Biochemist: What is the target, and where does the binder sit?

Structural biologist: It is a saposin B-type domain from a Caenorhabditis protein. The site is mostly helical, with a short loop at one edge. Nothing here has been made or assayed: all structures and binding effects are computed.

Biochemist: The target sequence is MLCQMITEPLEHEFSPSGAISAMFKKCNKMGLMEPICEQFVSENVKTIFARFKAGIPADTICQTMRFCEPV

The starting binder, a nanobody numbered sequentially along its chain, is QVQLQESGGGLVQAGGSLRLSCAVSGSFFSIDIFDWYRQAPGKQRELVASLVFGDDTKYADSVKGRFTITRDNAKNTVYLQMNSLKPEDTAVYYCHAFTIYTGRRPGREHYWGQGTQVTVSS

Computed backbone of the complex, before any changes:
Amino acid sequence: MLCQMITEPLEHEFSPSGAISAMFKKCNKMGLMEPICEQFVSENVKTIFARFKAGIPADTICQTMRFCEPV
Amino acid sequence: QVQLQESGGGLVQAGGSLRLSCAVSGSFFSIDIFDWYRQAPGKQRELVASLVFGDDTKYADSVKGRFTITRDNAKNTVYLQMNSLKPEDTAVYYCHAFTIYTGRRPGREHYWGQGTQVTVSS
Repeated sequence: MLCQMITEPLEHEFSPSGAISAMFKKCNKMGLMEPICEQFVSENVKTIFARFKAGIPADTICQTMRFCEPV
Repeated sequence: QVQLQESGGGLVQAGGSLRLSCAVSGSFFSIDIFDWYRQAPGKQRELVASLVFGDDTKYADSVKGRFTITRDNAKNTVYLQMNSLKPEDTAVYYCHAFTIYTGRRPGREHYWGQGTQVTVSS
């Protein structure tokens, strides 16, 4: 699943900018889907970080976004 | 482009305090993440404090409770208040800014200042 693959760097990257950079690097490996992946990260990363800061594990953040995603 | 200029470094006694400033100038756009990094001689550069999306903060364990990152939007300046300084805090401190979008397709840009020396004696 795209969201779960994108949140994985939160487990390993202490630096917020490092984690976000790693998320975009995962997008680079998606071939034709790369622009869609990059747009997803750009639009959702603030919410992803807010959920992670609140203590939600990286591998379950995507479930919370389905219930709490605005727009 | 964004330009970062650090100031406020210097020599201080252990137990003392300093406030570092990072003046932000350049193109009009929002910065998503502000960080302070430090690098002691012979060591890898490490994250000290992060201001994430303008309202969340993160700190290295070694400085938590002693250091505070803040921002003054009116002055376009980010601060690092450093209290209860220890000799182990001696390093060059770097201001860092990160943007997710630069006004084109999604881009990721890193901006660094030149650094300011902090030396804690005794």

What does the variant F98I/I100P do?

Structural biologist: In CDR3, Phe98 rests on the target's Ser17 and Ile20, and Ile100 on its Ile20, Phe24 and Ser42. The variant badly underperforms the start in silico, and no reliable binding mode emerges. Proline may distort the loop, though either substitution could be responsible.

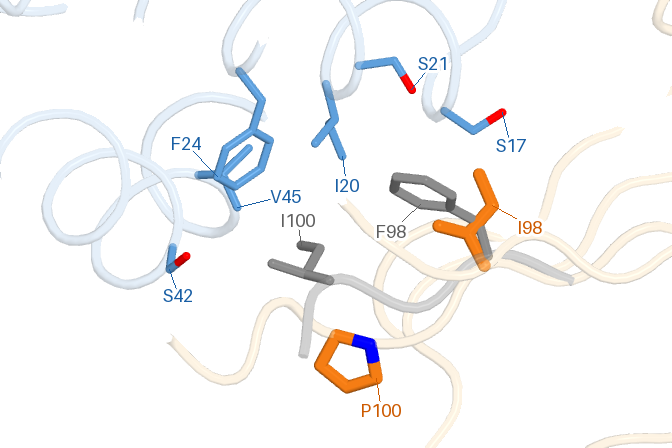
F98I/I100P overlaid on the earlier pose near target Ser17, Ile20, Phe24 and Ser42, with old side chains gray, new ones orange and target residues blue. The close-ups each come from a single predicted structure, whose polar contacts are dashed; the text counts only contacts that most of the models share.

Biochemist: And V52I/R108H?

Structural biologist: Val52 in CDR2 touches target Pro16, while Arg108 in CDR3 lies against target Phe24 and forms a salt bridge with Glu38. Predicted affinity is higher, making this the incumbent, the design to beat. Ile52 keeps the proline contact. His108 gives up the salt bridge but packs on target Ser21 and Phe24, hydrogen-bonding to the serine. CDR3 also gains contacts with target Gln39 and Ser42. A compact polar ring may suit this mixed surface, although the substitutions are not separated.

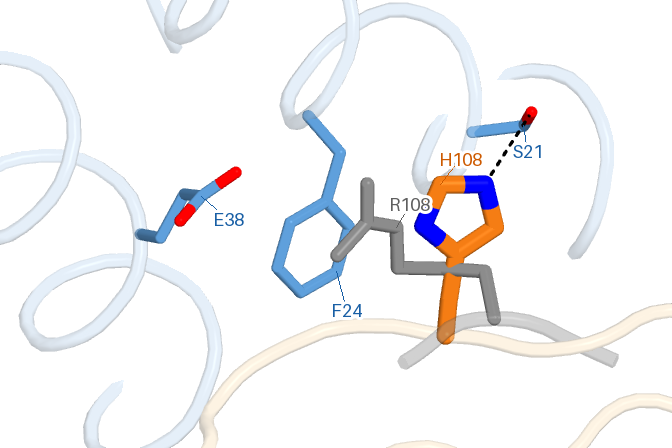
R108H beside target Ser21, Phe24 and Glu38.

Biochemist: What about F53L/F98L?

Structural biologist: Phe53 in CDR2 lies along target Lys46 and Phe49, and Phe98 covers target Ser17 and Ile20. The pair is predicted to be harmful. Both leucines keep those partners, so the contacts explain little. Perhaps leucine at 53 covers the target's ring and lysine chain less fully.

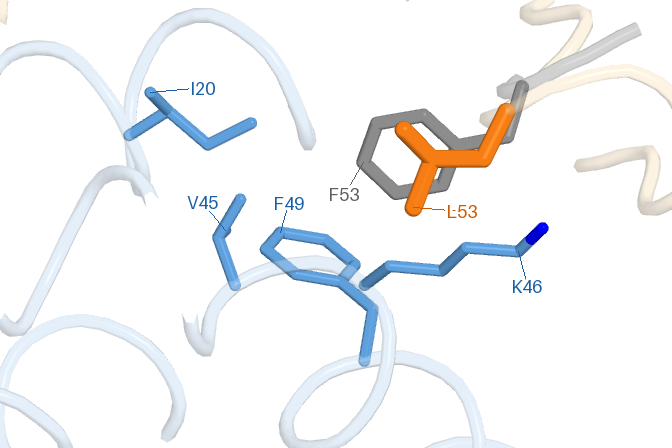
F53L with target Ile20, Val45, Lys46 and Phe49.

Biochemist: How does F53Y/Y59F/I100L fare?

Structural biologist: Phe53 has those same partners, Tyr59 only grazes target Phe14, and Ile100 now sits on target Ile20 and Ser42. This underperforms the incumbent in silico. Phe59 remains peripheral, Tyr53 loses target Phe49, and Leu100 trades target Ile20 for Phe24. The binder's Gly107 also loses its backbone hydrogen bond to target Ser42. Even similar side chains seem able to unsettle the packing.

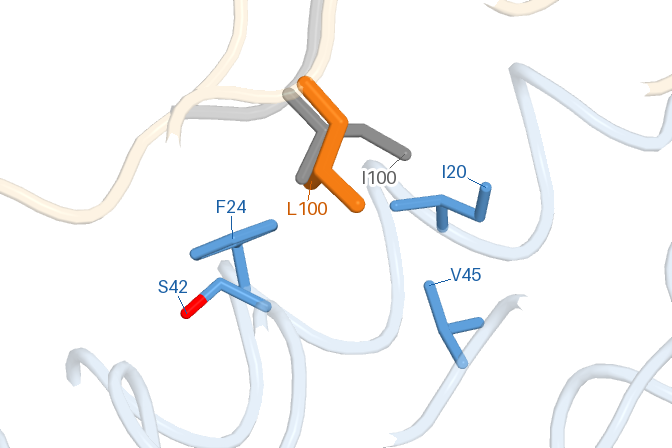
I100L among target Ile20, Phe24, Ser42 and Val45.

Biochemist: What happens with I52R/T102D?

Structural biologist: Ile52 touches target Pro16, and Thr102 in CDR3 touches target Ser42. Predicted affinity is far lower. Both replacements keep their partners, but the binder's Ser50 and Lys58 come off Pro16, and Lys58 loses its hydrogen bond to the backbone of target Phe14. A long, charged arginine plausibly disrupts this cluster, though the aspartate may contribute.

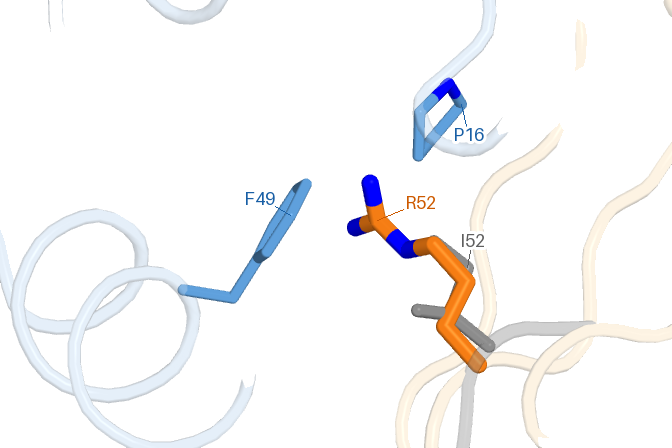
I52R near target Pro16 and Phe49.

Biochemist: And I33Q/Y101L?

Structural biologist: Ile33 in CDR1 packs against target Pro16 and Ser17, and Tyr101 hydrogen-bonds through its backbone to target Ser42. The combination is predicted to be severely damaging, leaving no trustworthy pose. Glutamine may be too polar for its spot, or the tyrosine ring may support CDR3.

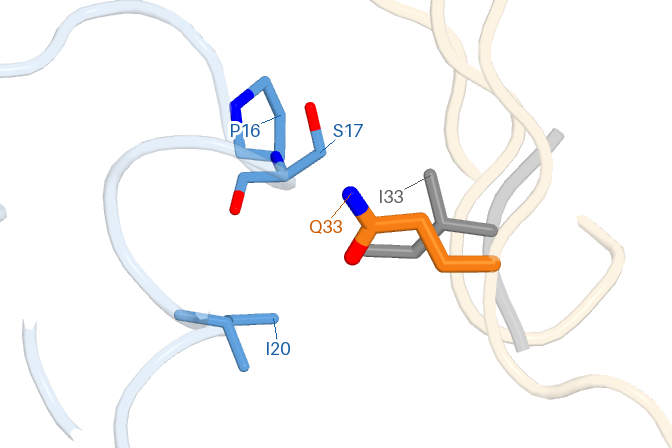
I33Q beside target Pro16, Ser17 and Ile20.

Biochemist: What does I52K/I100G give?

Structural biologist: These isoleucines contact target Pro16, and target Ile20 and Ser42, respectively. The variant underperforms by a wide margin in silico and cannot be placed with confidence. Adding charge at one hydrophobic contact while stripping the side chain from another probably costs too much packing.

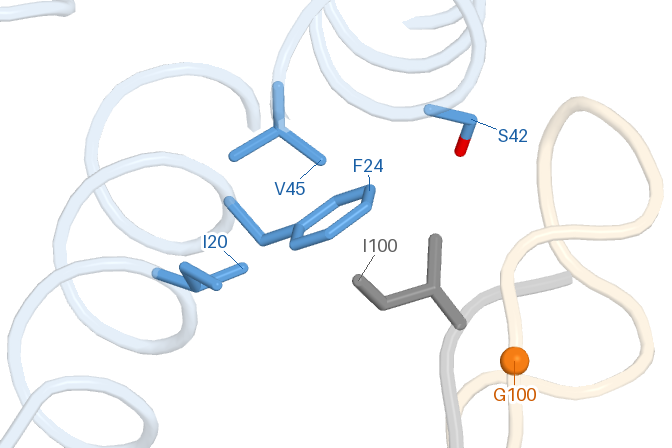
I100G overlaid on the earlier pose, with target Ile20, Phe24, Ser42 and Val45.

Biochemist: How about D32E/F98N?

Structural biologist: Asp32 in CDR1 forms a salt bridge with target Lys46, and Phe98 spans target Ser17 and Ile20. Predicted affinity is lower. Glu32 finds no lasting partner despite keeping the charge, Asn98 retains only Ser17, and the binder's His108 loses its hydrogen bond to target Ser21. Asparagine is probably a poor cover for the hydrophobic Ile20.

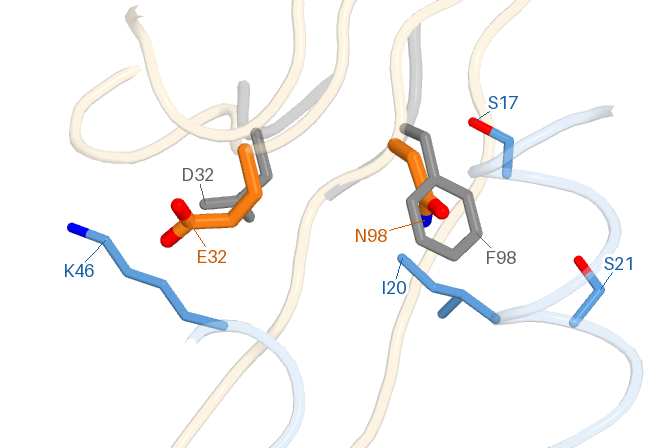
D32E/F98N with target Ser17, Ile20, Ser21 and Lys46.

Biochemist: And I100L/P106L/G107A, all in CDR3?

Structural biologist: Ile100 meets target Ile20 and Ser42, Pro106 meets target Glu38 and Gln39, and the Gly107 backbone bonds to target Ser42. The set is predicted to be damaging. Leu100 shifts to target Phe24 and Val45, Leu106 swaps Gln39 for Ser42, and Ala107 makes no persistent contact. The loop's shape may depend on proline's rigidity and on backbone angles that favor glycine.

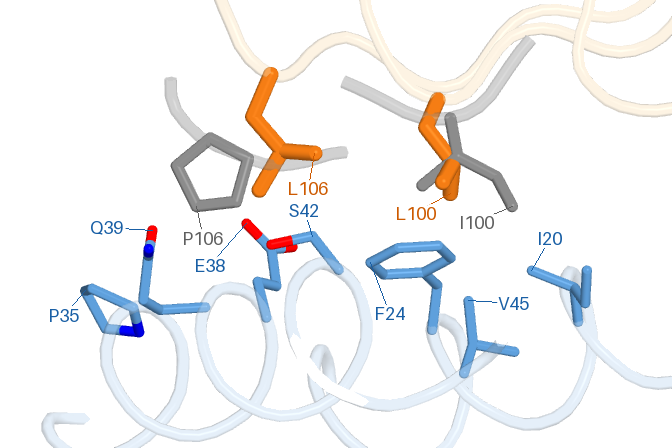
I100L/P106L near target Ile20, Phe24, Glu38, Gln39, Ser42 and Val45.

Biochemist: What comes of I33A/Y101F/P106I?

Structural biologist: Ile33 contacts target Pro16 and Ser17, the Tyr101 backbone target Ser42, and Pro106 target Glu38 and Gln39. Predicted affinity falls steeply. Ile106 keeps its partners, but Ala33 only brushes Ser17, and both Phe101 and Gly107 lack their bonds to Ser42. Alanine is likely too short, and CDR3 may also be displaced.

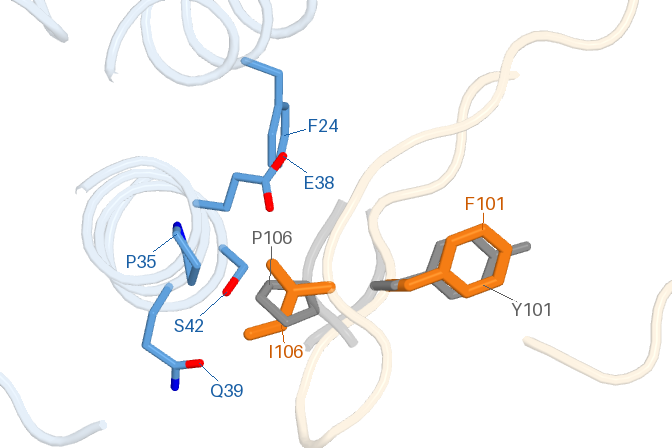
Y101F/P106I near target Phe24, Glu38, Gln39 and Ser42.

Biochemist: And I52V/K58L?

Structural biologist: Both CDR2 residues touch target Pro16, and Lys58 also packs on target Phe14 and bonds to its backbone. The pair is predicted to be tolerated, roughly matching the incumbent, which stays. Val52 and Leu58 preserve the packing, although that hydrogen bond goes, as does the salt bridge from binder Asp56 to target Lys53. Nonpolar contact may be what counts most here.

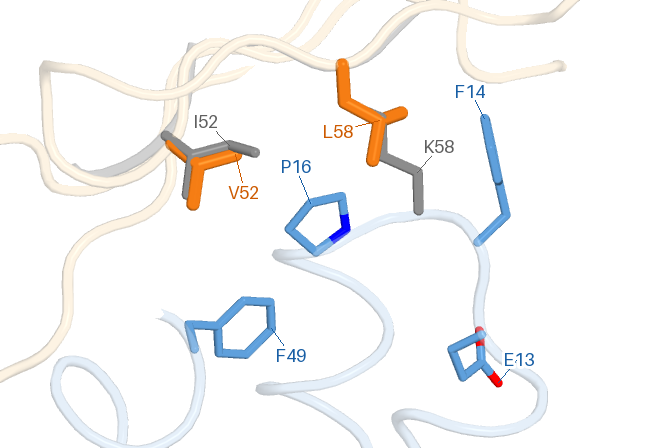
I52V/K58L with target Glu13, Phe14, Pro16 and Phe49.

Biochemist: What does S50N/P106I do?

Structural biologist: Ser50 in CDR2 sits against target Pro16, and Pro106 against target Glu38 and Gln39. This is predicted to be very harmful. Those contacts survive and Ile106 adds target Phe24, but the binder's Lys58 loses its hold on target Phe14 and Pro16. Asparagine may crowd that corner, though the loss of proline could matter too.

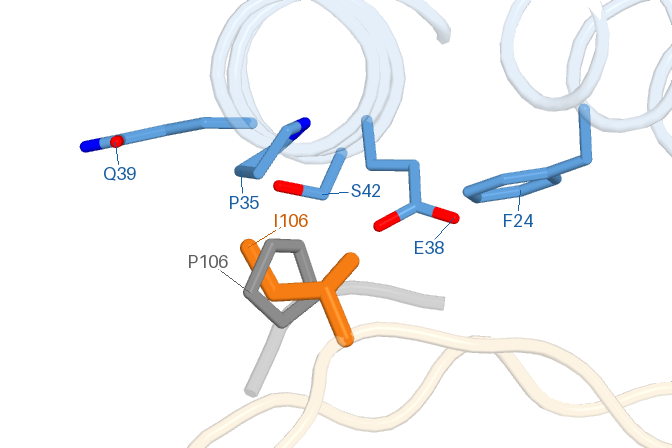
P106I near target Phe24, Glu38, Gln39 and Ser42.

Biochemist: How does D35W/F53P/T102I compare?

Structural biologist: Asp35 in CDR1 hydrogen-bonds to target Ser17, Phe53 lies on target Lys46 and Phe49, and Thr102 touches target Ser42. Predicted affinity is much lower, with no dependable pose. Tryptophan may be too bulky and proline may bend CDR2, but the blame cannot be apportioned.

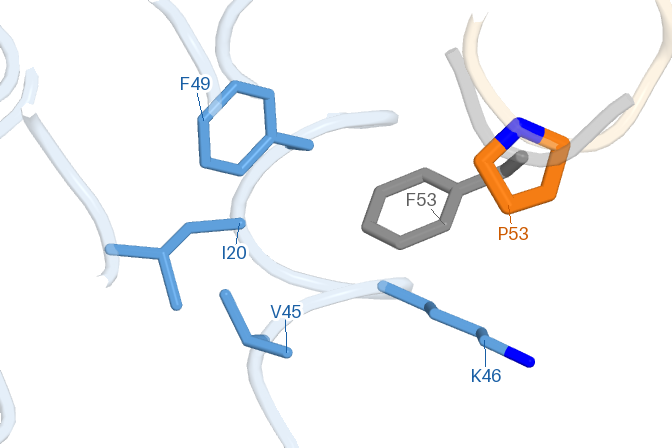
F53P overlaid on the earlier pose, with target Ile20, Val45, Lys46 and Phe49.

Biochemist: And T102Y/G107T?

Structural biologist: Both positions engage target Ser42, Thr102 by packing and Gly107 through its backbone. The variant underperforms in silico. Neither replacement holds a contact, binder Tyr101 loses its bond to Ser42, and binder His108 leaves target Ser21. Larger side chains probably disturb the loop's close approach to the helix.

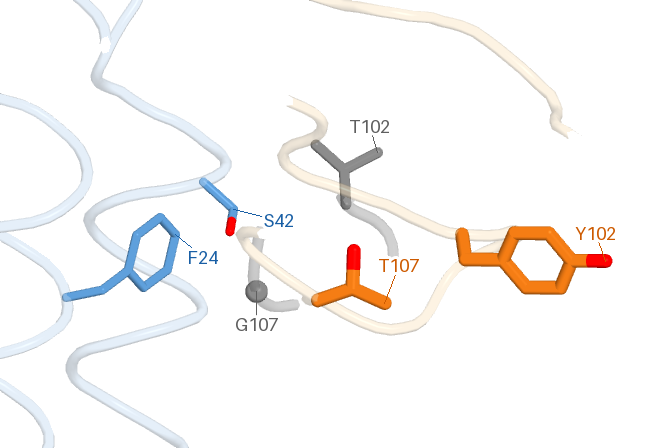
T102Y/G107T beside target Phe24 and Ser42.

Biochemist: What about I52T/I100V?

Structural biologist: Ile52 rests on target Pro16, and Ile100 on target Ile20 and Ser42. The pair is predicted to be harmless, with no gain to displace the incumbent. Thr52 keeps Pro16, Val100 touches target Ser42 and Val45, and binder Phe53 picks up Ile20. Both replacements are beta-branched like isoleucine, which may preserve the fit.

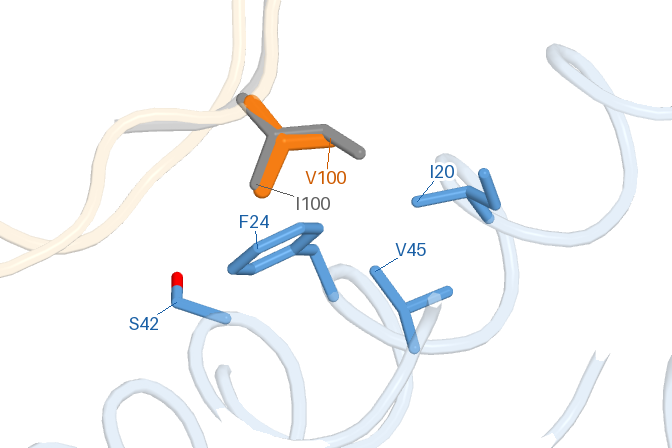
I100V among target Ile20, Phe24, Ser42 and Val45.

Biochemist: And F29S/F98L/H110K?

Structural biologist: Phe29 in CDR1 has no regular partner, Phe98 covers target Ser17 and Ile20, and His110 in CDR3 hydrogen-bonds to target Ser21. This outperforms the incumbent in silico and replaces it. Ser29 stays off the interface, while Leu98 and Lys110 keep their predecessors' contacts. Binder Ile33 moves from target Pro16 and Ser17 to Ile20, and binder Phe53 gains target Val45. Better hydrophobic packing might explain the gain, but no single substitution can claim it.

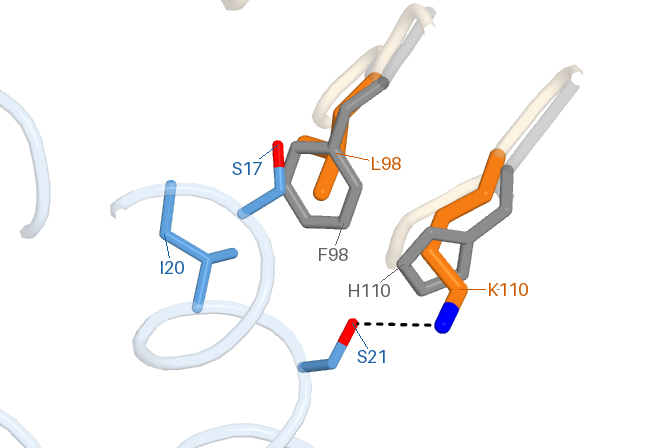
F98L/H110K with target Ser17, Ile20 and Ser21.

Biochemist: What does S50N/I52W/G107S do?

Structural biologist: Ser50 and Ile52 touch target Pro16, and the Gly107 backbone bonds to target Ser42. The set is predicted to be highly damaging. Asn50 and Trp52 keep Pro16, and the tryptophan also reaches target Phe49 and Lys53. However, Ser107 merely skims target Phe24, binder Tyr101 loses its bond to Ser42, and binder Lys58 leaves Pro16. The added bulk seems to cost more than the new contacts repay.

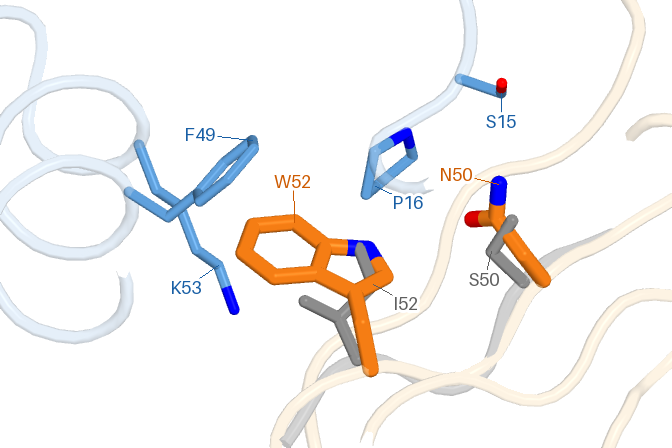
S50N/I52W near target Ser15, Pro16, Phe49 and Lys53.

Biochemist: Which design comes out best overall?

Structural biologist: The one carrying V52I/R108H and F29S/F98L/H110K. Its predicted affinity is far higher than the start's, though the modelled interface is only moderately certain.

Its sequence is QVQLQESGGGLVQAGGSLRLSCAVSGSFSSIDIFDWYRQAPGKQRELVASLIFGDDTKYADSVKGRFTITRDNAKNTVYLQMNSLKPEDTAVYYCHALTIYTGRRPGHEKYWGQGTQVTVSS

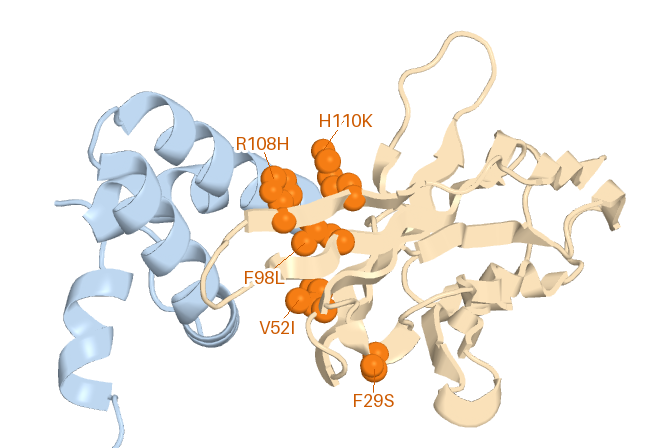
The final complex, with the target pale blue, the binder pale orange and side chains that differ from the start as orange spheres.

Biochemist: So what does this target want from a binder?

Structural biologist: Since substitutions come in groups, single-position preferences are inferences. Around target Phe14, Ser15 and Pro16, the predictions favor small Ser50, a compact beta-branched residue at 52, and lysine or leucine at 58, alongside the unvaried framework residues Tyr37 and Leu47. Around target Ile20, they favor hydrophobic side chains: Ile33, leucine or phenylalanine at 98, and isoleucine or valine at 100. Phe53 suits target Val45, Lys46 and Phe49.

Among polar contacts, they favor Asp35 at target Ser17, His108 and Lys110 at target Ser21, and a CDR3 whose Tyr101, Thr102, Pro106 and Gly107 hold it against target Glu38, Gln39 and Ser42. They argue against charge or bulk at 52, asparagine at 50 or 98, proline, glycine or leucine at 100, and replacing Pro106 or Gly107.